User: The target is a HECT domain-containing protein from Acanthomorphata, possibly just one domain of it.

Target sequence: MPPDVLHGVIRQKTPTAKAVKELLMFPLNMSPLQTTVARYLKRYLGEVDMCKLQLFLRFCTGSNLIEEKIEVEFIETSEFQRRPQSHTCSSILKLPLCYHNYPELRSDFNSILTSSVWVMDII

Starting minibinder, 84 residues: SIELSIINLIMDNFKKVKGGSKKEIREAHEKVMEALKRQKKYKSDKRISEKIKKGLREKYNKMSEKDKKIMRKVLMEGFNMLQQ

Modelled complex:
């Protein structure tokens, strides 16, 4: 099915995987575990479509366009409470550290990004 | 009505985020999260849920581009708080 006409006319600053990855501001001195999780996130952004890239930007910043940097913080969570978090007013993405493999990160982001669709349906 | 109550709670607190003190802004985000929680309770009531969506969309469409950006951040912040 073709996308909504409104989505089709908003093309300025539309994201590419490269552009979105360039917005990420990681800590300067990352541990091996933090580096691994950062690599998982970059892989995810490299393999998802434009729709998912827009949802990711909205989750992190509130806007589905390339506009502002995203500060990345790593957080310790239990495995049962493993969930990416964000603070859109400060454009901060909080990443759990307890990912054992890439599919776990992919699953969590697919879940949180798709669960935000009803907010996007308002605007 | 329930629809207007939820819409007004969101809009009143959006205005506080735009111009409030630090304390008022923090409290406003919590109130938006609470409004979204109430809206979620009516998700199965299509009449109520669609009226809320339409009312919010109408107010959003009348906003300046600057205010639209702030509103998107406010709504998504409330949603992210609710998901925790």
């Amino acid at each position: 099915m073709p996308p909504d006409v409104l989505h089709g006319v908003i093309r300025q600053k539309t994201p590419t995987a490269k552009a979105v990855k360039e917005l990420l501001m990681f800590p300067l001195n990352m541990s091996p575990l933090q580096t691994t999780v950062a690599r998982y996130l970059k892989r995810y952004l490299g393999e998802v479509d434009m729709c998912k890239l827009q949802l990711f930007l909205r989750f992190c910043t509130g806007s589905n366009l390339i506009e502002e940097k995203i500060e990345v913080e790593f957080i310790e969570t239990s495995e049962f409470q493993r969930r990416p978090q964000s603070h859109t007013c400060s454009s901060i993405l909080k990443l759990p550290l307890c990912y054992h493999n890439y599919p776990e990160l992919r699953s969590d982001f697919n879940s949180i990004l798709t669960s935000s669709v009803w907010v996007m349906d308002i605007i | 009505s329930i629809e207007l109550s939820i819409i007004n709670l969101i809009m009143d607190n959006f205005k506080k985020v735009k111009g409030g003190s630090k304390k008022e802004i923090r409290e406003a985000h919590e109130k938006v999260m609470e409004a979204l929680k109430r809206q979620k309770k009516y998700k199965s009531d299509k009449r109520i849920s669609e009226k809320i969506k339409k009312g919010l969309r109408e107010k959003y469409n009348k906003m300046s581009e600057k205010d639209k950006k702030i509103m998107r951040k406010v709504l998504m912040e409330g949603f992210n708080m609710l998901q925790q």

Where does the binder sit?

Expert: The target's site includes a helix bearing F59, the acidic loop residues E67 and E68, a strand and loop from Q85 to S91, and a largely hydrophobic end from I112 to I123. The binder meets it mainly through helix 4, helped by helices 2 and 3. All structures and binding outcomes here are predicted, not measured.

User: What does K to L at binder position 43 do?

Expert: K43, in helix 2, has no consistent target contact. The mutation is predicted to weaken binding, and the candidate cannot be placed reliably. No lost contact explains this.

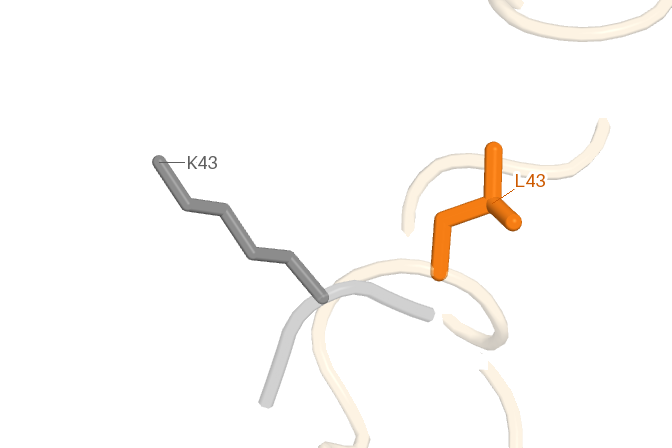
K to L at position 43, overlaid on the earlier pose, with the old side chain gray and the new orange; target residues, blue in close-ups, are too distant to appear. Only one of the repeated predictions is pictured each time, with dashes for its possible hydrogen bonds; only those that persist from model to model count as bonds in the text.

User: And I to L at position 70?

Expert: I70, in helix 4, makes no lasting contact with the target. Predicted affinity increases, so this candidate becomes the reference, the design that further mutations build on. Leucine makes no lasting contact either, and binder M76 loses its packing against target S116, leaving the gain unexplained.

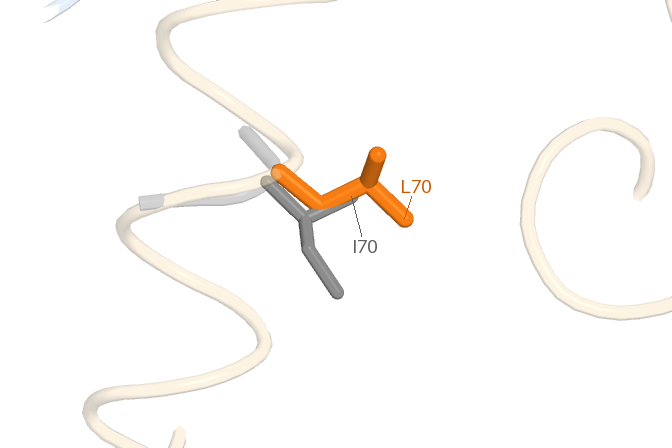
I to L at position 70, with no target residue near enough to draw.

User: What about E to T at position 77?

Expert: E77, in helix 4, rests against target H87 and hydrogen-bonds to H87, T88 and the backbone of T88 and C89. Predicted affinity decreases sharply. No dependable pose emerges; threonine is probably too short to sustain that network.

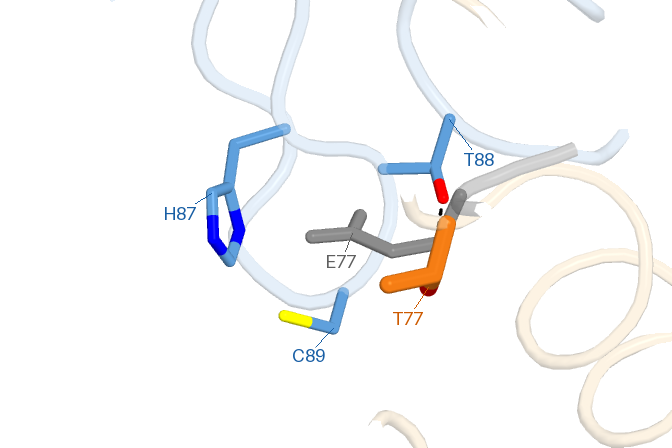
E to T at position 77, with target H87, T88 and C89.

User: How does Q to Y at position 39 fare?

Expert: Q39, in helix 2, lies against target W118. The mutation is predicted to strengthen binding greatly and joins L70 in the reference. Tyrosine reaches both W118 and I122, suggesting that its ring covers this hydrophobic patch better. Binder F79, N80 and L82 gain packing against target I112, S86 and W118 respectively, while binder L56 and R72 lose theirs against I122 and I123.

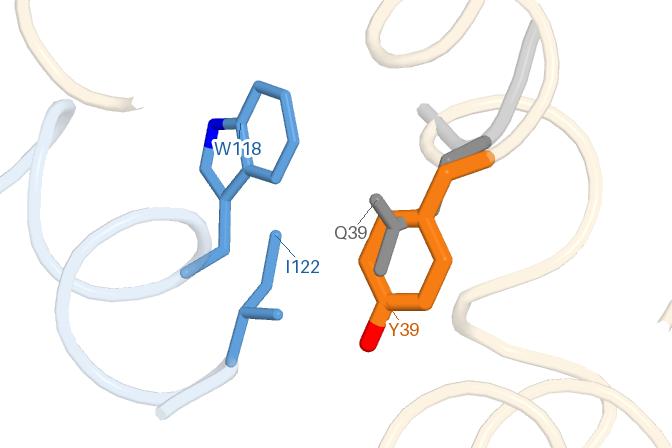
Q to Y at position 39, with target W118 and I122.

User: What does E to T at position 77 do in this reference?

Expert: E77 still bonds to target H87, T88 and C89. Again, predicted affinity decreases steeply. Threonine only grazes T88 and C89, and binder K73 loses the bond from its backbone to T88. Binder N80 picks up a bond to T88, apparently too little to replace glutamate's reach.

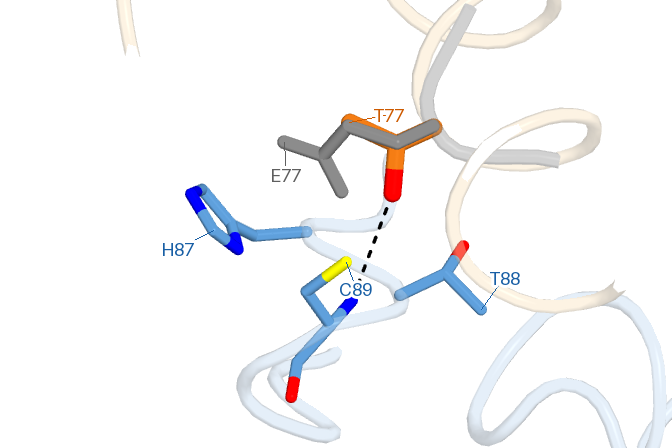
E to T at position 77, beside target H87, T88 and C89.

User: And R to M at position 72?

Expert: R72, in helix 4, hydrogen-bonds to the backbone of target G62. Predicted affinity is about the same, so the reference stands. Methionine settles against target I123 and binder L56 regains I122, but binder R57 and E77 lose bonds to the target backbone at I122 and C89. The added packing may simply offset the lost bonds.

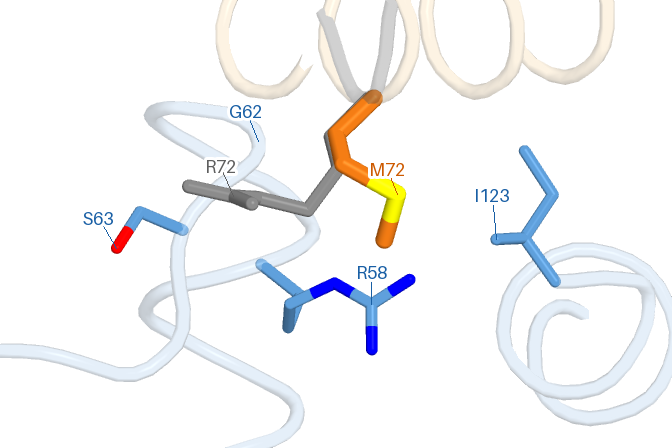
R to M at position 72, with target R58, G62, S63 and I123.

User: What happens with N to L at position 80?

Expert: N80, in helix 4, sits against target S86 and hydrogen-bonds to its side chain and backbone. The mutation is predicted to weaken binding severely, and the binder's placement becomes uncertain. Leucine is similar in size, so the likely problem is the missing amide and its hydrogen bonds.

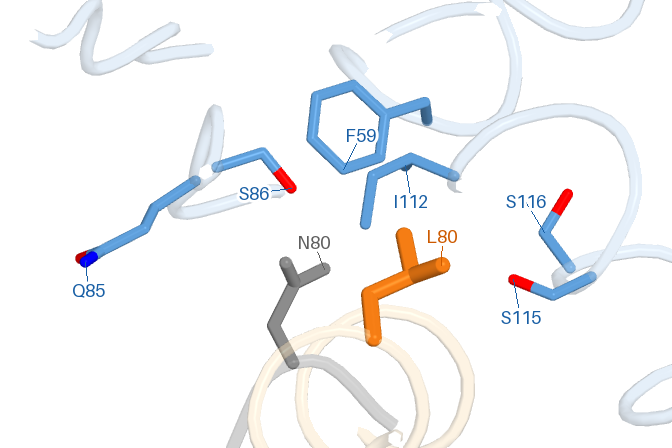
N to L at position 80, with target residues including F59, Q85 and S86.

User: How about H to R at position 29?

Expert: H29, in helix 2, just brushes target C89. Predicted affinity decreases greatly. Arginine actually makes fuller contact with C89, so the contacts do not account for the loss.

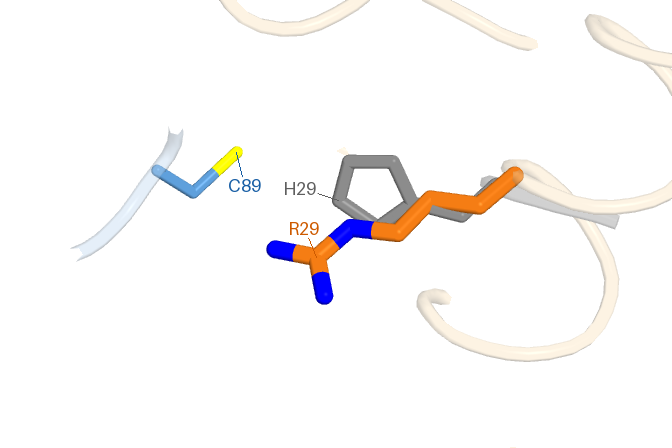
H to R at position 29, with target C89.

User: And F to Y at position 79?

Expert: F79, in helix 4, nestles among target I112, S115, S116, W118 and V119. This mutation is predicted to weaken binding. Tyrosine hydrogen-bonds to S115 and the backbone of S115 and S116, but no longer packs against I112 or S115. Accommodating the hydroxyl may cost more than those bonds return.

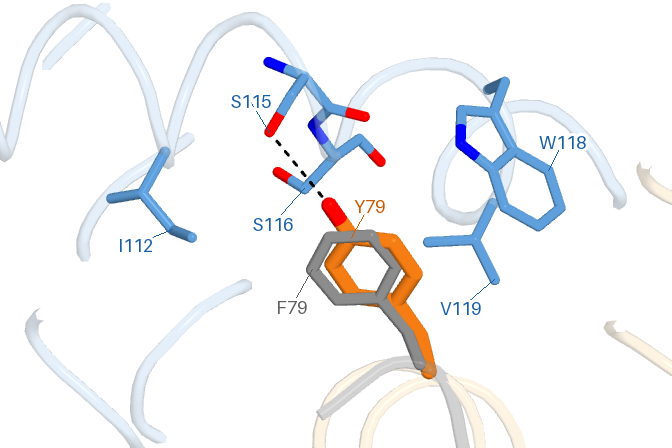
F to Y at position 79, with target I112, S115, S116, W118 and V119.

User: What about F to L at position 79?

Expert: Phenylalanine occupies that same pocket in the reference. With leucine, predicted affinity decreases sharply. It keeps target S116, W118 and V119 but loses I112 and S115, while contacts shift around binder L56, R57 and N80. Together, the two candidates suggest that the pocket prefers a large, nonpolar ring.

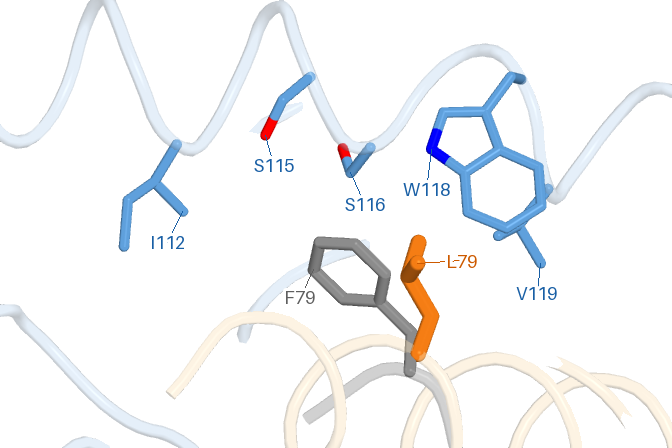
F to L at position 79, among target I112, S115, S116, W118 and V119.

User: What does M to A at position 33 do?

Expert: M33, in helix 2, has no regular partner on the target. The mutation is predicted to strengthen binding and is carried into the reference. Alanine has no partner either, but binder Q83 now meets target R83. The effect may be indirect, perhaps through how the binder's helices settle together.

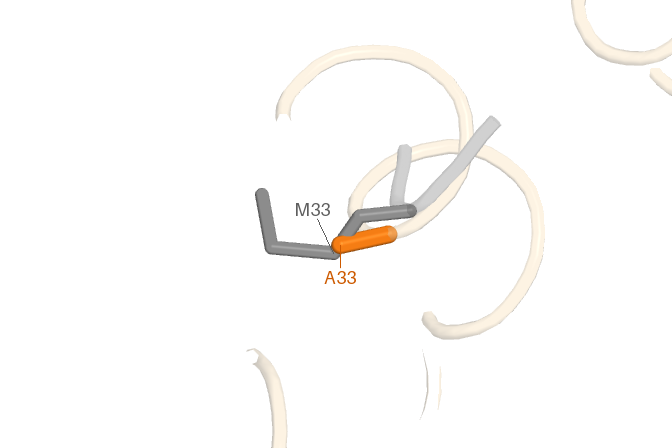
M to A at position 33, with no target residue close enough to show.

User: And K to A at position 53?

Expert: K53, in helix 3, lies against target I122 in this reference. Predicted affinity decreases. Alanine hardly reaches I122, suggesting that lysine's long hydrocarbon stem provides useful packing.

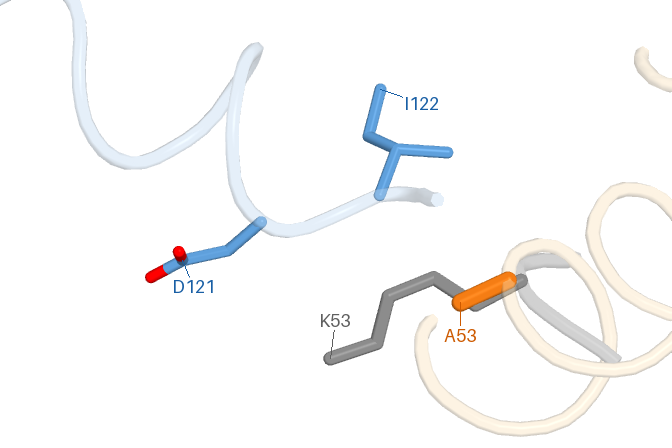
K to A at position 53, with target D121 and I122.

User: How does G to A at position 78 fare?

Expert: G78, in helix 4, has no persistent target contact. Predicted affinity is essentially unchanged, and glycine stays. Alanine adds no contact of its own, although binder L36 gains one with target V119. Its usual advantage in helices brings no evident benefit here.

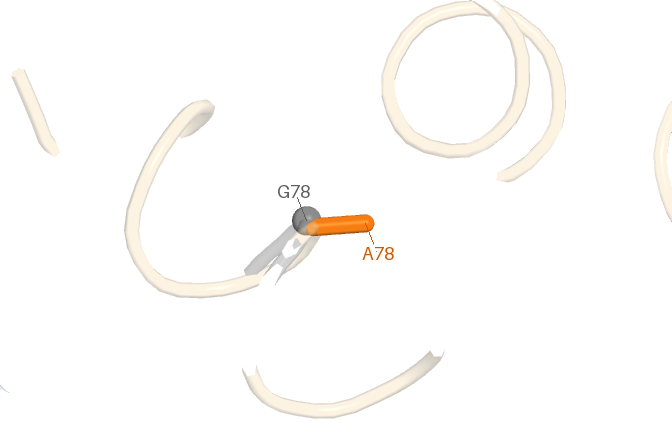
G to A at position 78, with no target residue within drawing range.

User: What about K to L at position 73?

Expert: K73, in helix 4, forms a salt bridge with target E68, hydrogen-bonds to S91 and the backbone of T61 and T88, and lies along T88 and C89. The mutation is predicted to weaken binding greatly. Leucine retains the packing and a bond from its own backbone to T88, but the side chain's polar links vanish, and binder R72, E77 and Q83 also lose contacts. The charged tip probably anchors this region.

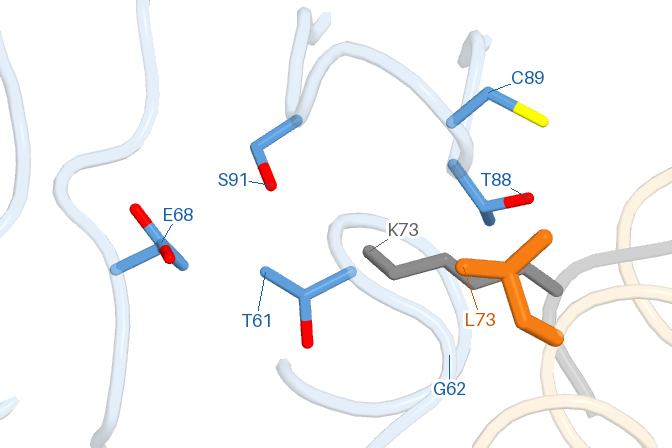
K to L at position 73, with target T61, G62, E68, T88, C89 and S91.

User: And N to E at position 80?

Expert: N80 now touches target F59 as well as bonding to S86. Predicted affinity decreases steeply, and the candidate has no reliable bound arrangement. Glutamate is longer and charged, and its side chain, like leucine's, cannot donate a hydrogen bond, which may explain both results.

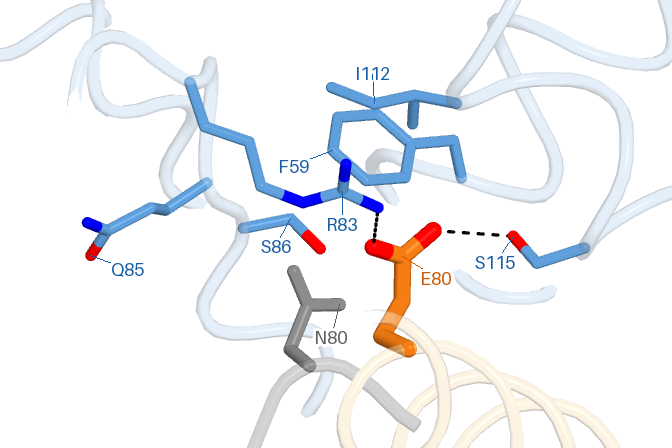
N to E at position 80, with target residues including F59, R83 and S86.

User: What happens with K to Q at position 43?

Expert: In this reference, K43 leans against target W118. Predicted affinity holds about level, so lysine stays. Glutamine keeps that contact. A long polar side chain may suffice here, though the earlier leucine result comes from a different reference.

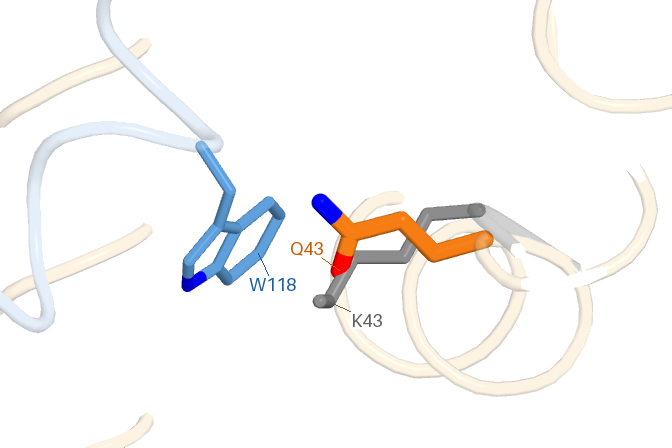
K to Q at position 43, with target W118.

User: Which design is best overall, and what does this target want?

Expert: The best combines I to L at position 70, Q to Y at position 39 and M to A at position 33. Its predicted affinity is far higher than the starting design's, and its interface is modelled with confidence.

Final sequence: SIELSIINLIMDNFKKVKGGSKKEIREAHEKVAEALKRYKKYKSDKRISEKIKKGLREKYNKMSEKDKKLMRKVLMEGFNMLQQ

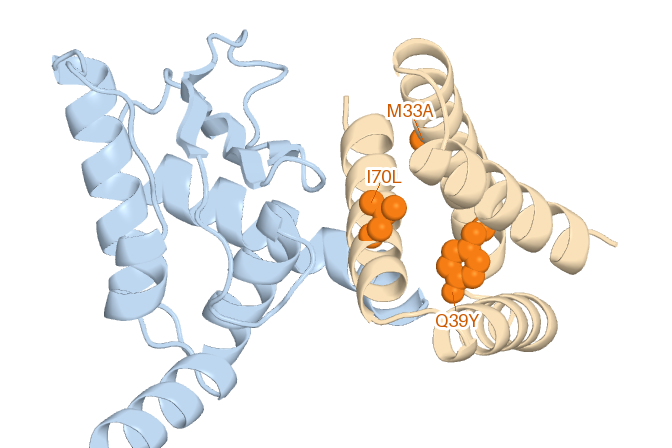
The final complex, with the target pale blue, the binder pale orange and the changed side chains A33, Y39 and L70 as orange spheres.

The predictions favor a polar core on binder helix 4: lysine at 73 for target E68 and nearby backbone, glutamate at 77 for H87 and T88, and asparagine at 80 for S86. Against the target's hydrophobic end, they favor phenylalanine at 79, tyrosine at 39 spanning W118 and I122, and a long side chain at 53. Leucine at 70 and alanine at 33 appear to help indirectly.

They argue against shortening binder E77 or K53, removing the polar tip of K73, replacing N80 with leucine or glutamate, and shrinking F79 or giving it a hydroxyl. Arginine at 29 and leucine at 43 are also disfavored, for reasons the contacts leave open.